An arginine stood on a helix at one edge of the site, next to a loop and a short strand on the surface of the target, the protein with UniProt accession Q9W197. The binder was a nanobody. Every complex described here was modelled, and every effect on binding was computed from those models, not measured.

Target sequence: RLRLQDIPALTQDHCRMRDPAEVERIINEFVIGGPERMQIVSDFDYTITKQRTEDGGAVPSSFGIFNACQSLPENFKAETDKLYHKYRPIEIDPHMPIAEKVQYMIEWWTKSGELTSGFPFDQSEIDQIASKYTHALRDRTHEFFADLQRLGIPTLVFSAGLGNSVVSVLRQANVLHPNVKVVSNFLQFRDGLLDGFQQPMIHTFNKNETVLNETSEYYDLVHTRDHIIVMGDSIGDADMASGVPASSHIMKIGFLFDHVEANMKKYMDTFDIVLVDDQTMDVPRTLLSLIEKQHKLNLE

Starting nanobody: EVQLVESGGGLVQPGGSLRLSCAASGFTISRSYLIGWVRRAPGKGEELVAYIYSDSGSTSYADSVKGRFTISADISKNTAYLQMNSLRVEDTAVYYCARGYPSHYYSWGFDYWGQGTLVTVSS

Folding the sequences together gives this model.
């Protein structure tokens, strides 16, 4: 039986837990179950990518990569910025009921799809822009994904961003192994022209089992792998694995970067582990190592 | 109709070489697909030997074949290749070419498979 005090990565000052005993309990359940019961569900933007580079530069979102493409209409960025400024405050409003927010998110996505229609677009341009950011993934991401592949752990990258960018970055970074699945918003084409996004639309408030329950392969995965690590950088990410059986064990890891003091209580109430200004995969990697090594020792 | 057709299998002595080909039709091997080689030896399960994303050149290899096998692709011929050098008796297997599409959430791993080509390594 592992104790948190014997796991150096989890005793660091930037690693915060509301309930360390619960974290310890979940880790020991993961060890008992081993790699065969594990799955990963992770956001992409600012969860697998860094919030900032080592030199302090910005890391674009998956939509930011698309918006930097030069073949887009000259007014495209300005029009998408207008939509952002209209809808982003609604998305983050702490007082508006979620049911009302959902209607605005549908409106935002519909209008974004209309803007992203009716013109030719060379998808290779996404690859050209994305190639600049393969070094902007969290430190040791390559090792983390290699471990997941070696252990046969299904890994879902679940993103409300632009899947074309997500796939491009992950592929060019050599981490998009066959055990990794990307669920996101993808560009649709008709007769060589952009035609908005493929359905179903994924937004902040349906990025959960509601979207995933539409696939029988996901149901099969959930039934056989009930030990789940969820990784995200926003409060909404904590629900990506909601709706699993109550007997499931879920470890929720939150990356907190912006407005740390203002957001600390909310993140601590939401995530089991909150990593403050951590630009690495060291904690998730430590969990995988413990699951593999201690599970093997228990079988011996 | 999506099809993958393997060729280049055969009998070879230990230490020898073979080159397998995987001709794709019904889709373009490109940025959104990976092409993999999976082998099945008698009495053993499937082993993912190698895979490639053809337009970026990104590749991965099983530890059992690193340094001996090389996967490559020629987009203009819509064909992927597996160069197998320094062959060993334990490389004897049926080798399947397979396509993966990680962005479609009805597909975990590979969604289309070739018929397989037999590689026998014996003296």
């Amino acid at each position: 039986r592992l104790r948190l005090q014997d796991i150096p990565a989890l005793t660091q000052d930037h690693c915060r837990m509301r309930d360390p005993a619960e974290v310890e309990r979940i880790i020991n359940e993961f060890v008992i179950g081993g790699p065969e019961r594990m799955q990963i569900v992770s956001d992409f933007d600012y969860t697998i990518t860094k919030q900032r580079t080592e030199d302090g530069g910005a890391v674009p979102s998956s939509f930011g990569i698309f918006n930097a493409c030069q073949s887009l209409p000259e007014n495209f960025k300005a029009e998408t910025d207008k939509l952002y400024h209209k809808y982003r405050p609604i998305e983050i409003d702490p007082h508006m009921p979620i049911a009302e927010k959902v209607q605005y998110m549908i409106e935002w996505w519909t209008k974004s799809g209309e803007l992203t229609s009716g013109f030719p677009f060379d998808q290779s341009e996404i690859d050209q822009i994305a190639s600049k950011y393969t070094h902007a993934l969290r430190d040791r991401t390559h090792e983390f994904f290699a471990d997941l592949q070696r252990l046969g752990i299904p890994t879902l990258v679940f993103s409300a961003g632009l899947g074309n960018s997500v796939v491009s970055v992950l592929r060019q970074a050599n981490v998009l192994h066959p055990n990794v699945k990307v669920v996101s918003n993808f560009l649709q084409f008709r007769d060589g022209l952009l035609d908005g996004f493929q359905q179903p639309m994924i937004h902040t408030f349906n990025k959960n089992e509601t979207v995933l329950n539409e696939t029988s392969e996901y149901y099969d995965l959930v039934h056989t792998r009930d030990h789940i690590i969820v990784m995200g950088d926003s409060i909404g990410d904590a629900d990506m694995a909601s709706g699993v059986p109550a007997s499931s064990h879920i470890m929720k890891i939150g990356f907190l970067f912006d407005h740390v003091e203002a957001n600390m209580k909310k993140y601590m109430d939401t995530f089991d582990i909150v990593l403050v200004d951590d630009q690495t995969m060291d904690v998730p990697r430590t969990l995988l190592s413990l699951i593999e090594k201690q599970h093997k020792l228990n079988l011996e | 109709e999506v099809q993958l057709v393997e060729s280049g299998g055969g009998l070879v002595q230990p230490g020898g070489s073979l080159r397998l080909s995987c001709a794709a039709s019904g889709f373009t091997i490109s940025r959104s697909y990976l092409i993999g080689w999976v082998r099945r030896a008698p009495g053993k399960g499937e082993e993912l030997v190698a895979y490639i994303y053809s337009d970026s050149g990104s590749t991965s290899y099983a530890d059992s074949v690193k340094g001996r096998f090389t996967i490559s692709a020629d987009i203009s011929k819509n064909t992927a290749y597996l160069q197998m050098n320094s062959l060993r008796v334990e490389d004897t297997a049926v080798y399947y070419c397979a396509r993966g599409y990680p962005s479609h959430y009805y597909s975990w791993g590979f969604d289309y498979w070739g018929q397989g080509t037999l590689v026998t390594v014996s003296s």

Numbering ran sequentially along each chain, not by an antibody scheme. Substitutions were all in the nanobody, and each design was built on the template, the best design so far. The starting nanobody had no reliable placement on the target.

The first design changed S to N at position 58 in CDR2, where the serine had no assignable partner. Predicted binding stayed just as poor. The nanobody remained unplaced, and the substitution was dropped.

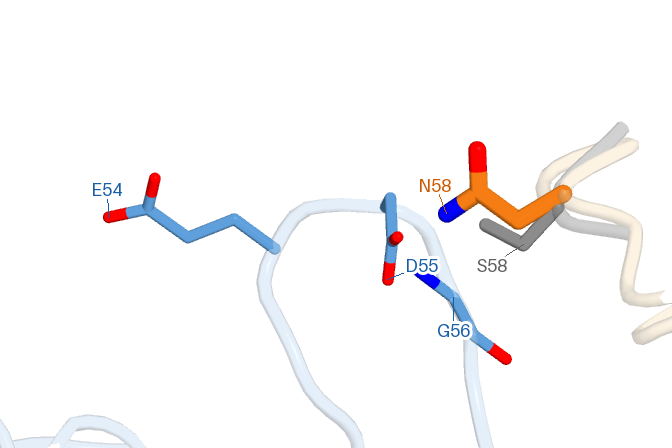
S to N at position 58, with the old binder laid onto the new pose, the old side chain gray, the new one orange, and target E54, D55 and G56 blue. Dashes in these pictures mark polar contacts in a single prediction; a bond that most other predictions lack is treated as absent in the text.

Design 2 changed T to L at position 59, another residue without defined contacts. Predicted affinity was no better. The more hydrophobic side chain brought no dependable pose, so the template stood.

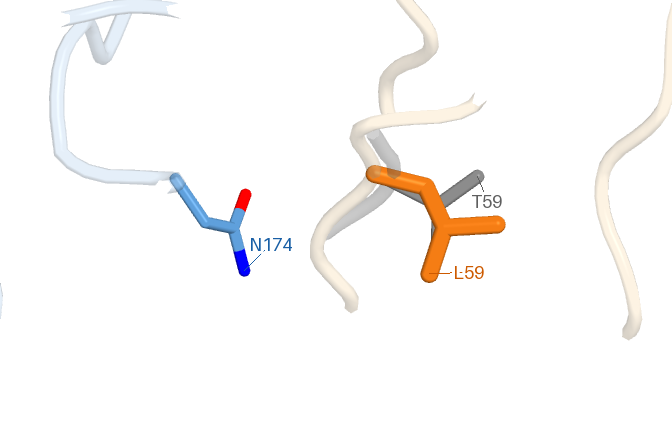
T to L at position 59, with target N174.

Design 3 paired S to D at position 58 with S to W at position 60; neither serine had a known partner. The pair was expected to bind as poorly as the template. With no settled interface to interpret, both were set aside.

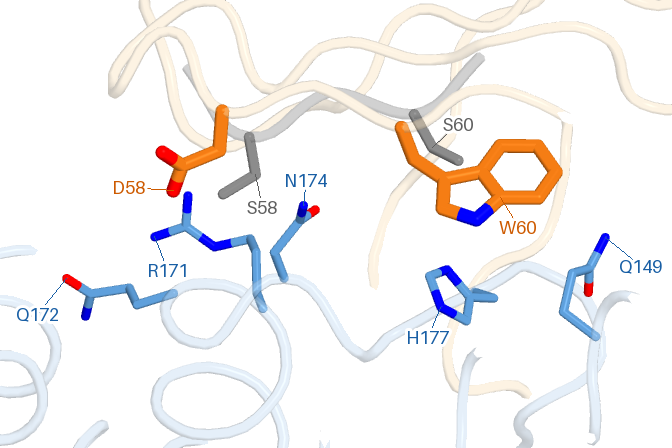
S to D at position 58 and S to W at position 60, with target Q149, R171, N174 and H177.

Design 4 made S to W at position 60 alone, on the same unplaced template. No gain was predicted. A large aromatic here was not enough to locate the nanobody, and the starting sequence remained the template.

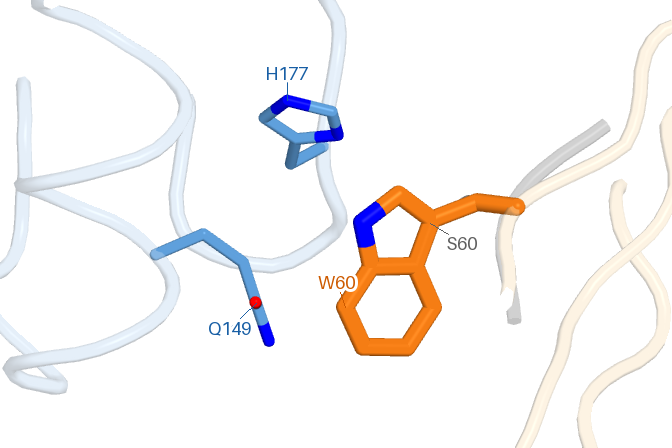
S to W at position 60, with target Q149 and H177.

Design 5 replaced an unplaced serine in each CDR: S to N at position 32, S to W at position 60 and S to V at position 103. Predicted affinity rose sharply, and this became the template. In a now credible pose, binder N32 hydrogen-bonded to target R171, the helix arginine, while V103 packed against target F186 and W60 grazed target H177. Since W60 had not sufficed alone, N32, V103 or both were probably needed. Valine against a phenyl ring was a plausible hydrophobic anchor, though its share was never isolated.

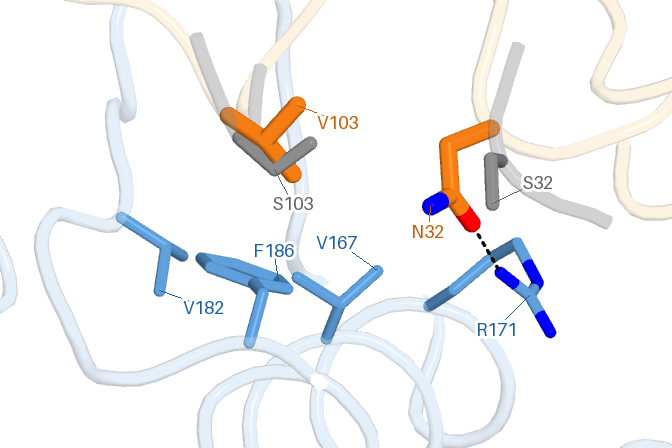
S to V at position 103 and S to N at position 32, with target V167, R171, V182 and F186.

Design 6 combined S to N at position 58 with Y to R at position 106. The serine had brushed target R171 and N174, and the tyrosine had skimmed target T215 and E217. The pair was predicted to strengthen binding and was kept. Binder N58 lay against R171 and hydrogen-bonded to N174, while R106 rested on E217. The amide's longer reach may have become useful once there was a pose to support, and a positive charge may have suited the glutamate, although no salt bridge appeared.

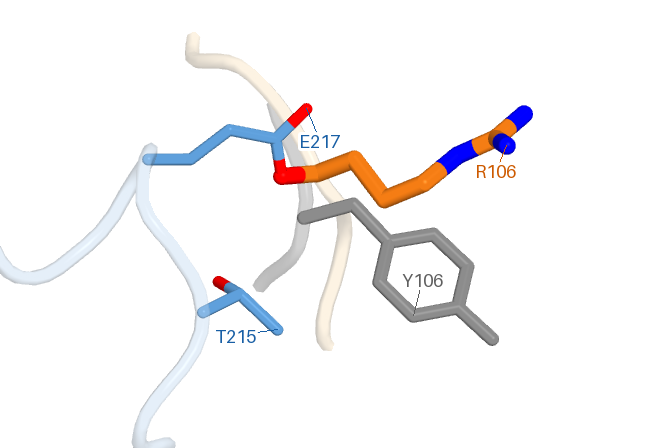
Y to R at position 106, with target T215 and E217.

Design 7 changed T to Y at position 59, where the threonine had only glanced off target N174. Predicted affinity hardly moved, and the template was retained. The tyrosine found no lasting partner. New packing elsewhere, of binder S56 on target R171 and binder Y105 on target T215, brought no evident benefit.

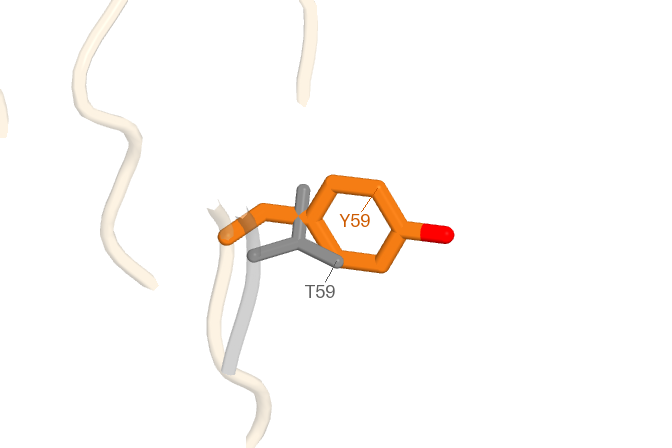
T to Y at position 59, with no target residue near enough to draw.

Design 8 made D to S at position 55 and Y to W at position 105. The aspartate had no persistent contact, whereas the tyrosine had leaned on target K181. A large loss was predicted, and both were discarded. The nanobody could no longer be placed reliably, leaving no contacts to show whether one substitution or the combination was responsible.

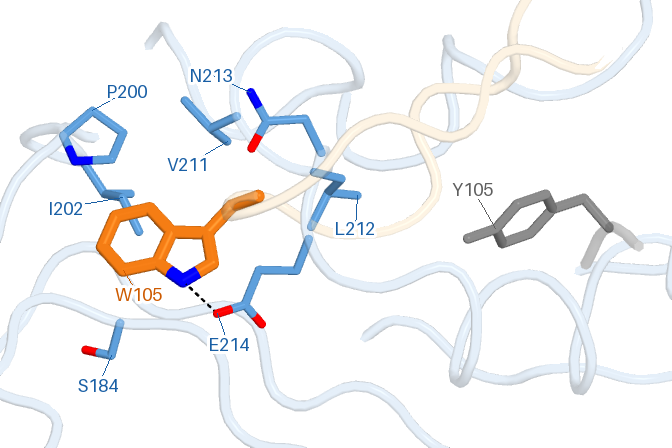
Y to W at position 105, with the old binder laid onto the new pose and target S184, P200, I202 and V211 to E214.

Design 9 changed L to Y at position 34 in CDR1, where the leucine had sat against target P178. It was predicted to bind more tightly and became the template. The tyrosine kept the proline contact and added a hydrogen bond to target K181. Elsewhere, binder W60 gained a hydrogen bond to target Q149, and N58 lost its packing on target R171. Tyrosine probably suited this spot by offering both a flat ring for the proline and a hydroxyl for the lysine.

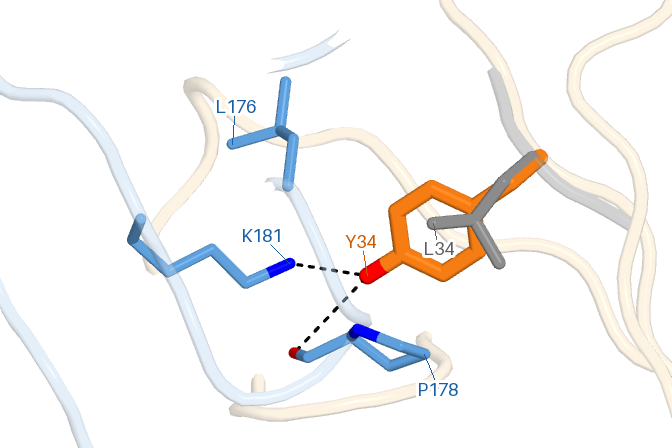
L to Y at position 34, with target L176, P178 and K181.

Design 10 changed N to T at position 58, whose asparagine had both packed against and hydrogen-bonded to target N174. Predicted affinity fell, so asparagine stayed. Threonine only grazed target R171 and N174, and binder W108 lost contact with target L156. New contacts from binder R31 to target Q123 and binder Y105 to target T215 did not compensate. Like serine before it, threonine seemed too short to make the amide's hydrogen bond.

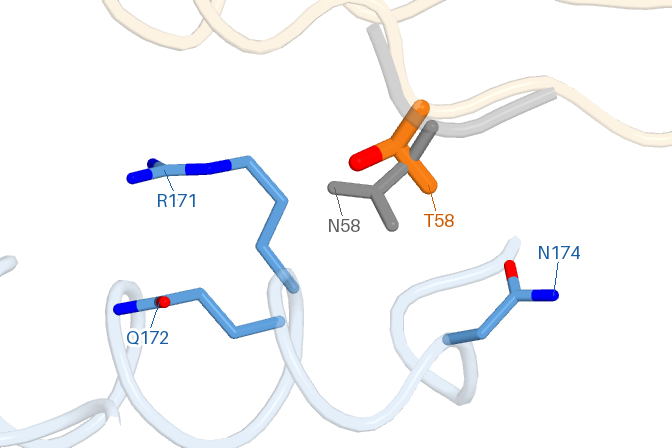
N to T at position 58, with target R171, Q172 and N174.

Design 11 joined I to F at position 29 with Y to S at position 101. The isoleucine had no regular partner, and the tyrosine had bonded to target K181 through its own backbone. Together they were expected to enhance affinity, and both were carried forward. F29 still made no stable contact, and S101 kept the backbone bond. Binder R31 gained packing on target Q123 and a backbone hydrogen bond to target R171, while N32 lost its bond to that arginine. The substituted residues' contacts did not explain the result; the loops may have settled differently.

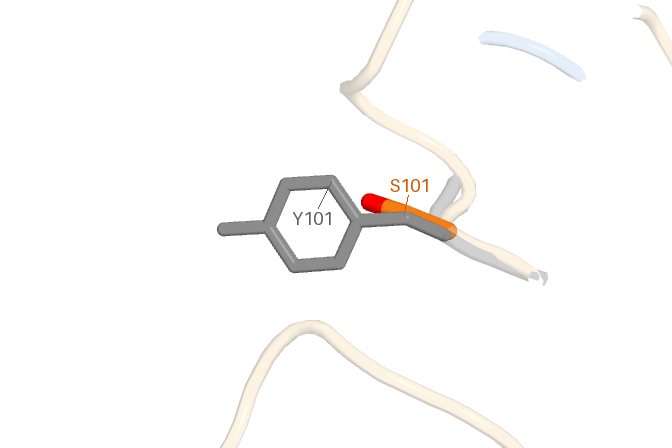
Y to S at position 101, with no target residue within drawing range.

Design 12 made Y to W at position 105 alone, the tyrosine now lying against target V183 and T215. Predicted binding was essentially unchanged, and the template stood. The indole packed instead on target K181, Y218 and L221. Binder Y34 and G109 gained hydrogen bonds while R31 and W60 lost theirs, suggesting an even trade.

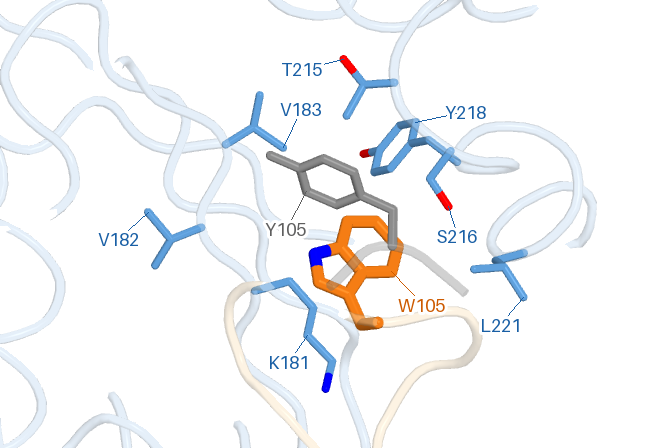
Y to W at position 105, with target K181, V183, T215, Y218 and L221.

Design 13 made N to Y at position 32, Y to W at position 105 and R to K at position 106. The asparagine had been in marginal contact with target V167 and R171, the tyrosine had packed on target V183 and T215, and the arginine had just reached target E217. A slight predicted gain made this the template. Binder Y32 hydrogen-bonded to target Q123 and N164 and covered V167. W105 settled against target K181, S216, Y218 and L221, K106 grazed L221, and the binder's G109 backbone bonded to K181. Because W105 alone had been neutral, Y32 was the likeliest contributor, though it was not tested separately.

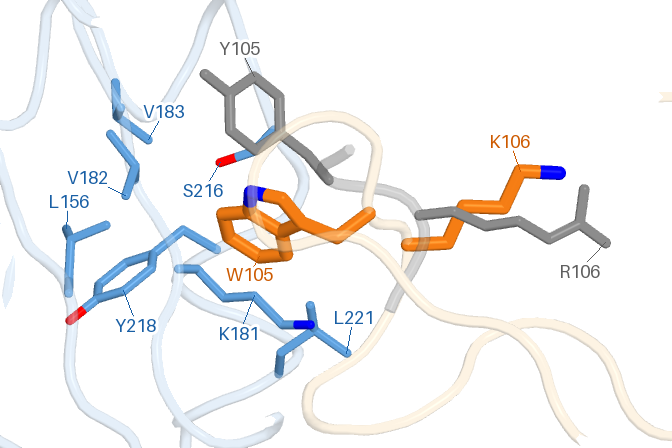
Y to W at position 105 and R to K at position 106, with target K181, S216, Y218 and L221.

Design 14 made R to P at position 31, S to P at position 54 and D to S at position 55. The arginine had packed on target Q123, formed a salt bridge with target D127 and bonded through its backbone to target R171, whose like charge lay close by. The other two had no consistent contacts. Predicted affinity held about level, and the substitutions were not adopted. P31 kept the backbone bond, while P54 and S55 remained unengaged. Binder N58 gained a bond to the R171 backbone, and W105 lost target S216. Relief of charge repulsion may have offset the lost salt bridge.

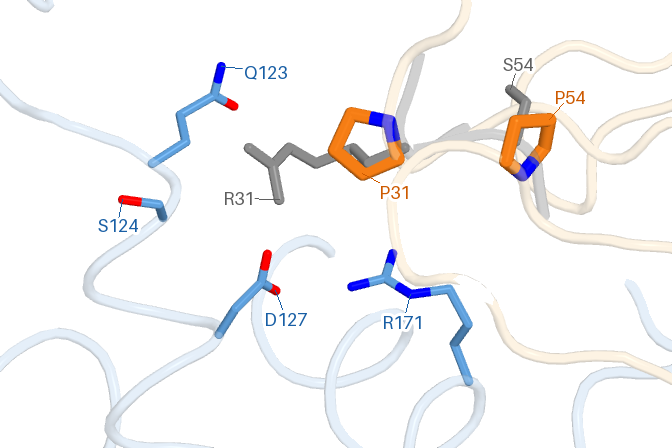
R to P at position 31 and S to P at position 54, with target Q123, S124, D127 and R171.

Design 15 changed P to W at position 102. The proline had rested on target L176 and paired, backbone to backbone, with target V182. The substitution was predicted to weaken binding and was rejected. Tryptophan kept both contacts, added packing on target R171 and bonded to the target's H177 backbone. Around R171, binder D55 gained a salt bridge and R31 gained packing, but R31 lost its backbone bond and S56 and N58 lost their packing. The bulky ring probably disturbed a better arrangement around the arginine, and proline's rigidity may also have been missed.

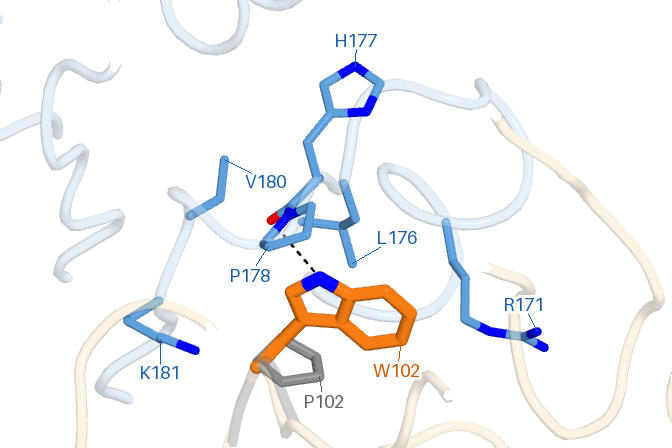
P to W at position 102, with target R171, L176, H177 and P178.

Design 16 made R to L at position 31, Y to M at position 53 and W to F at position 108. The arginine had engaged target Q123, D127 and R171. The tyrosine had packed on target R171 and L176 and bonded to the L176 backbone, and the tryptophan had nestled among target P154, T155, L156, N179, K181, Y218, L221 and V222. Predicted affinity fell steeply, and the template was kept. No trustworthy pose remained. Since position 31 had tolerated proline, losing Y53 or shrinking W108 seemed the likelier cause, but the three could not be separated.

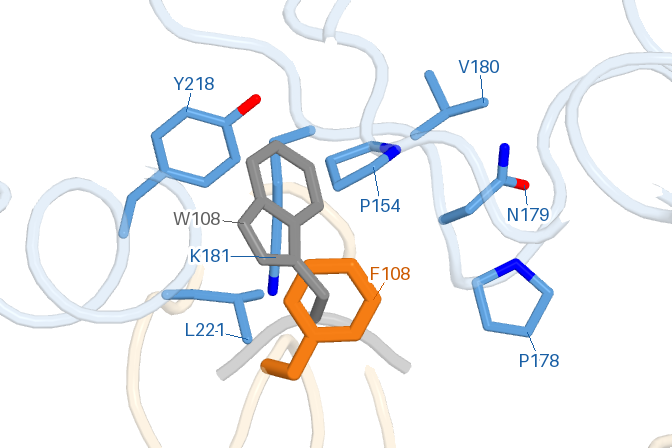
W to F at position 108, with target P154, N179, K181, Y218 and L221.

Design 13 was the best overall, with a confidently modelled interface and far stronger predicted binding than the start.

Its sequence: EVQLVESGGGLVQPGGSLRLSCAASGFTFSRYYYIGWVRRAPGKGEELVAYIYSDSGNTWYADSVKGRFTISADISKNTAYLQMNSLRVEDTAVYYCARGSPVHWKSWGFDYWGQGTLVTVSS

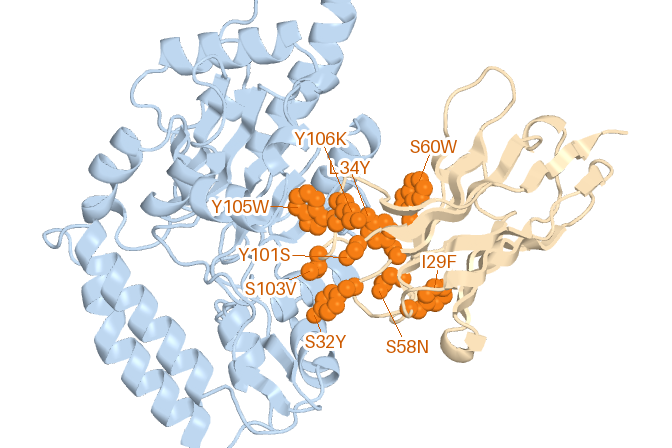
The whole final complex, with the target pale blue, the binder pale orange and side chains that differ from the start as orange spheres.

The predictions favored a CDR3 that gripped target P178, K181 and V182 through its backbone, with a compact proline at 102, valine at 103 against target F186, and tryptophan at 108 in the largely hydrophobic patch around target L156, Y218 and L221. Position 105 accepted tyrosine or tryptophan. The best-isolated preferences were tyrosine at 34, spanning target P178 and K181, and asparagine at 58, reaching target N174. Tyrosines at 32 and 53 along the arginine's helix and tryptophan at 60 on target Q149 added both packing and hydrogen bonds, though their individual worth was less certain. The models disfavored tryptophan's bulk at 102, a shorter side chain at 58, and the combination that replaced Y53 and W108. Added contacts did not raise predicted affinity when they came at the expense of the network around target R171.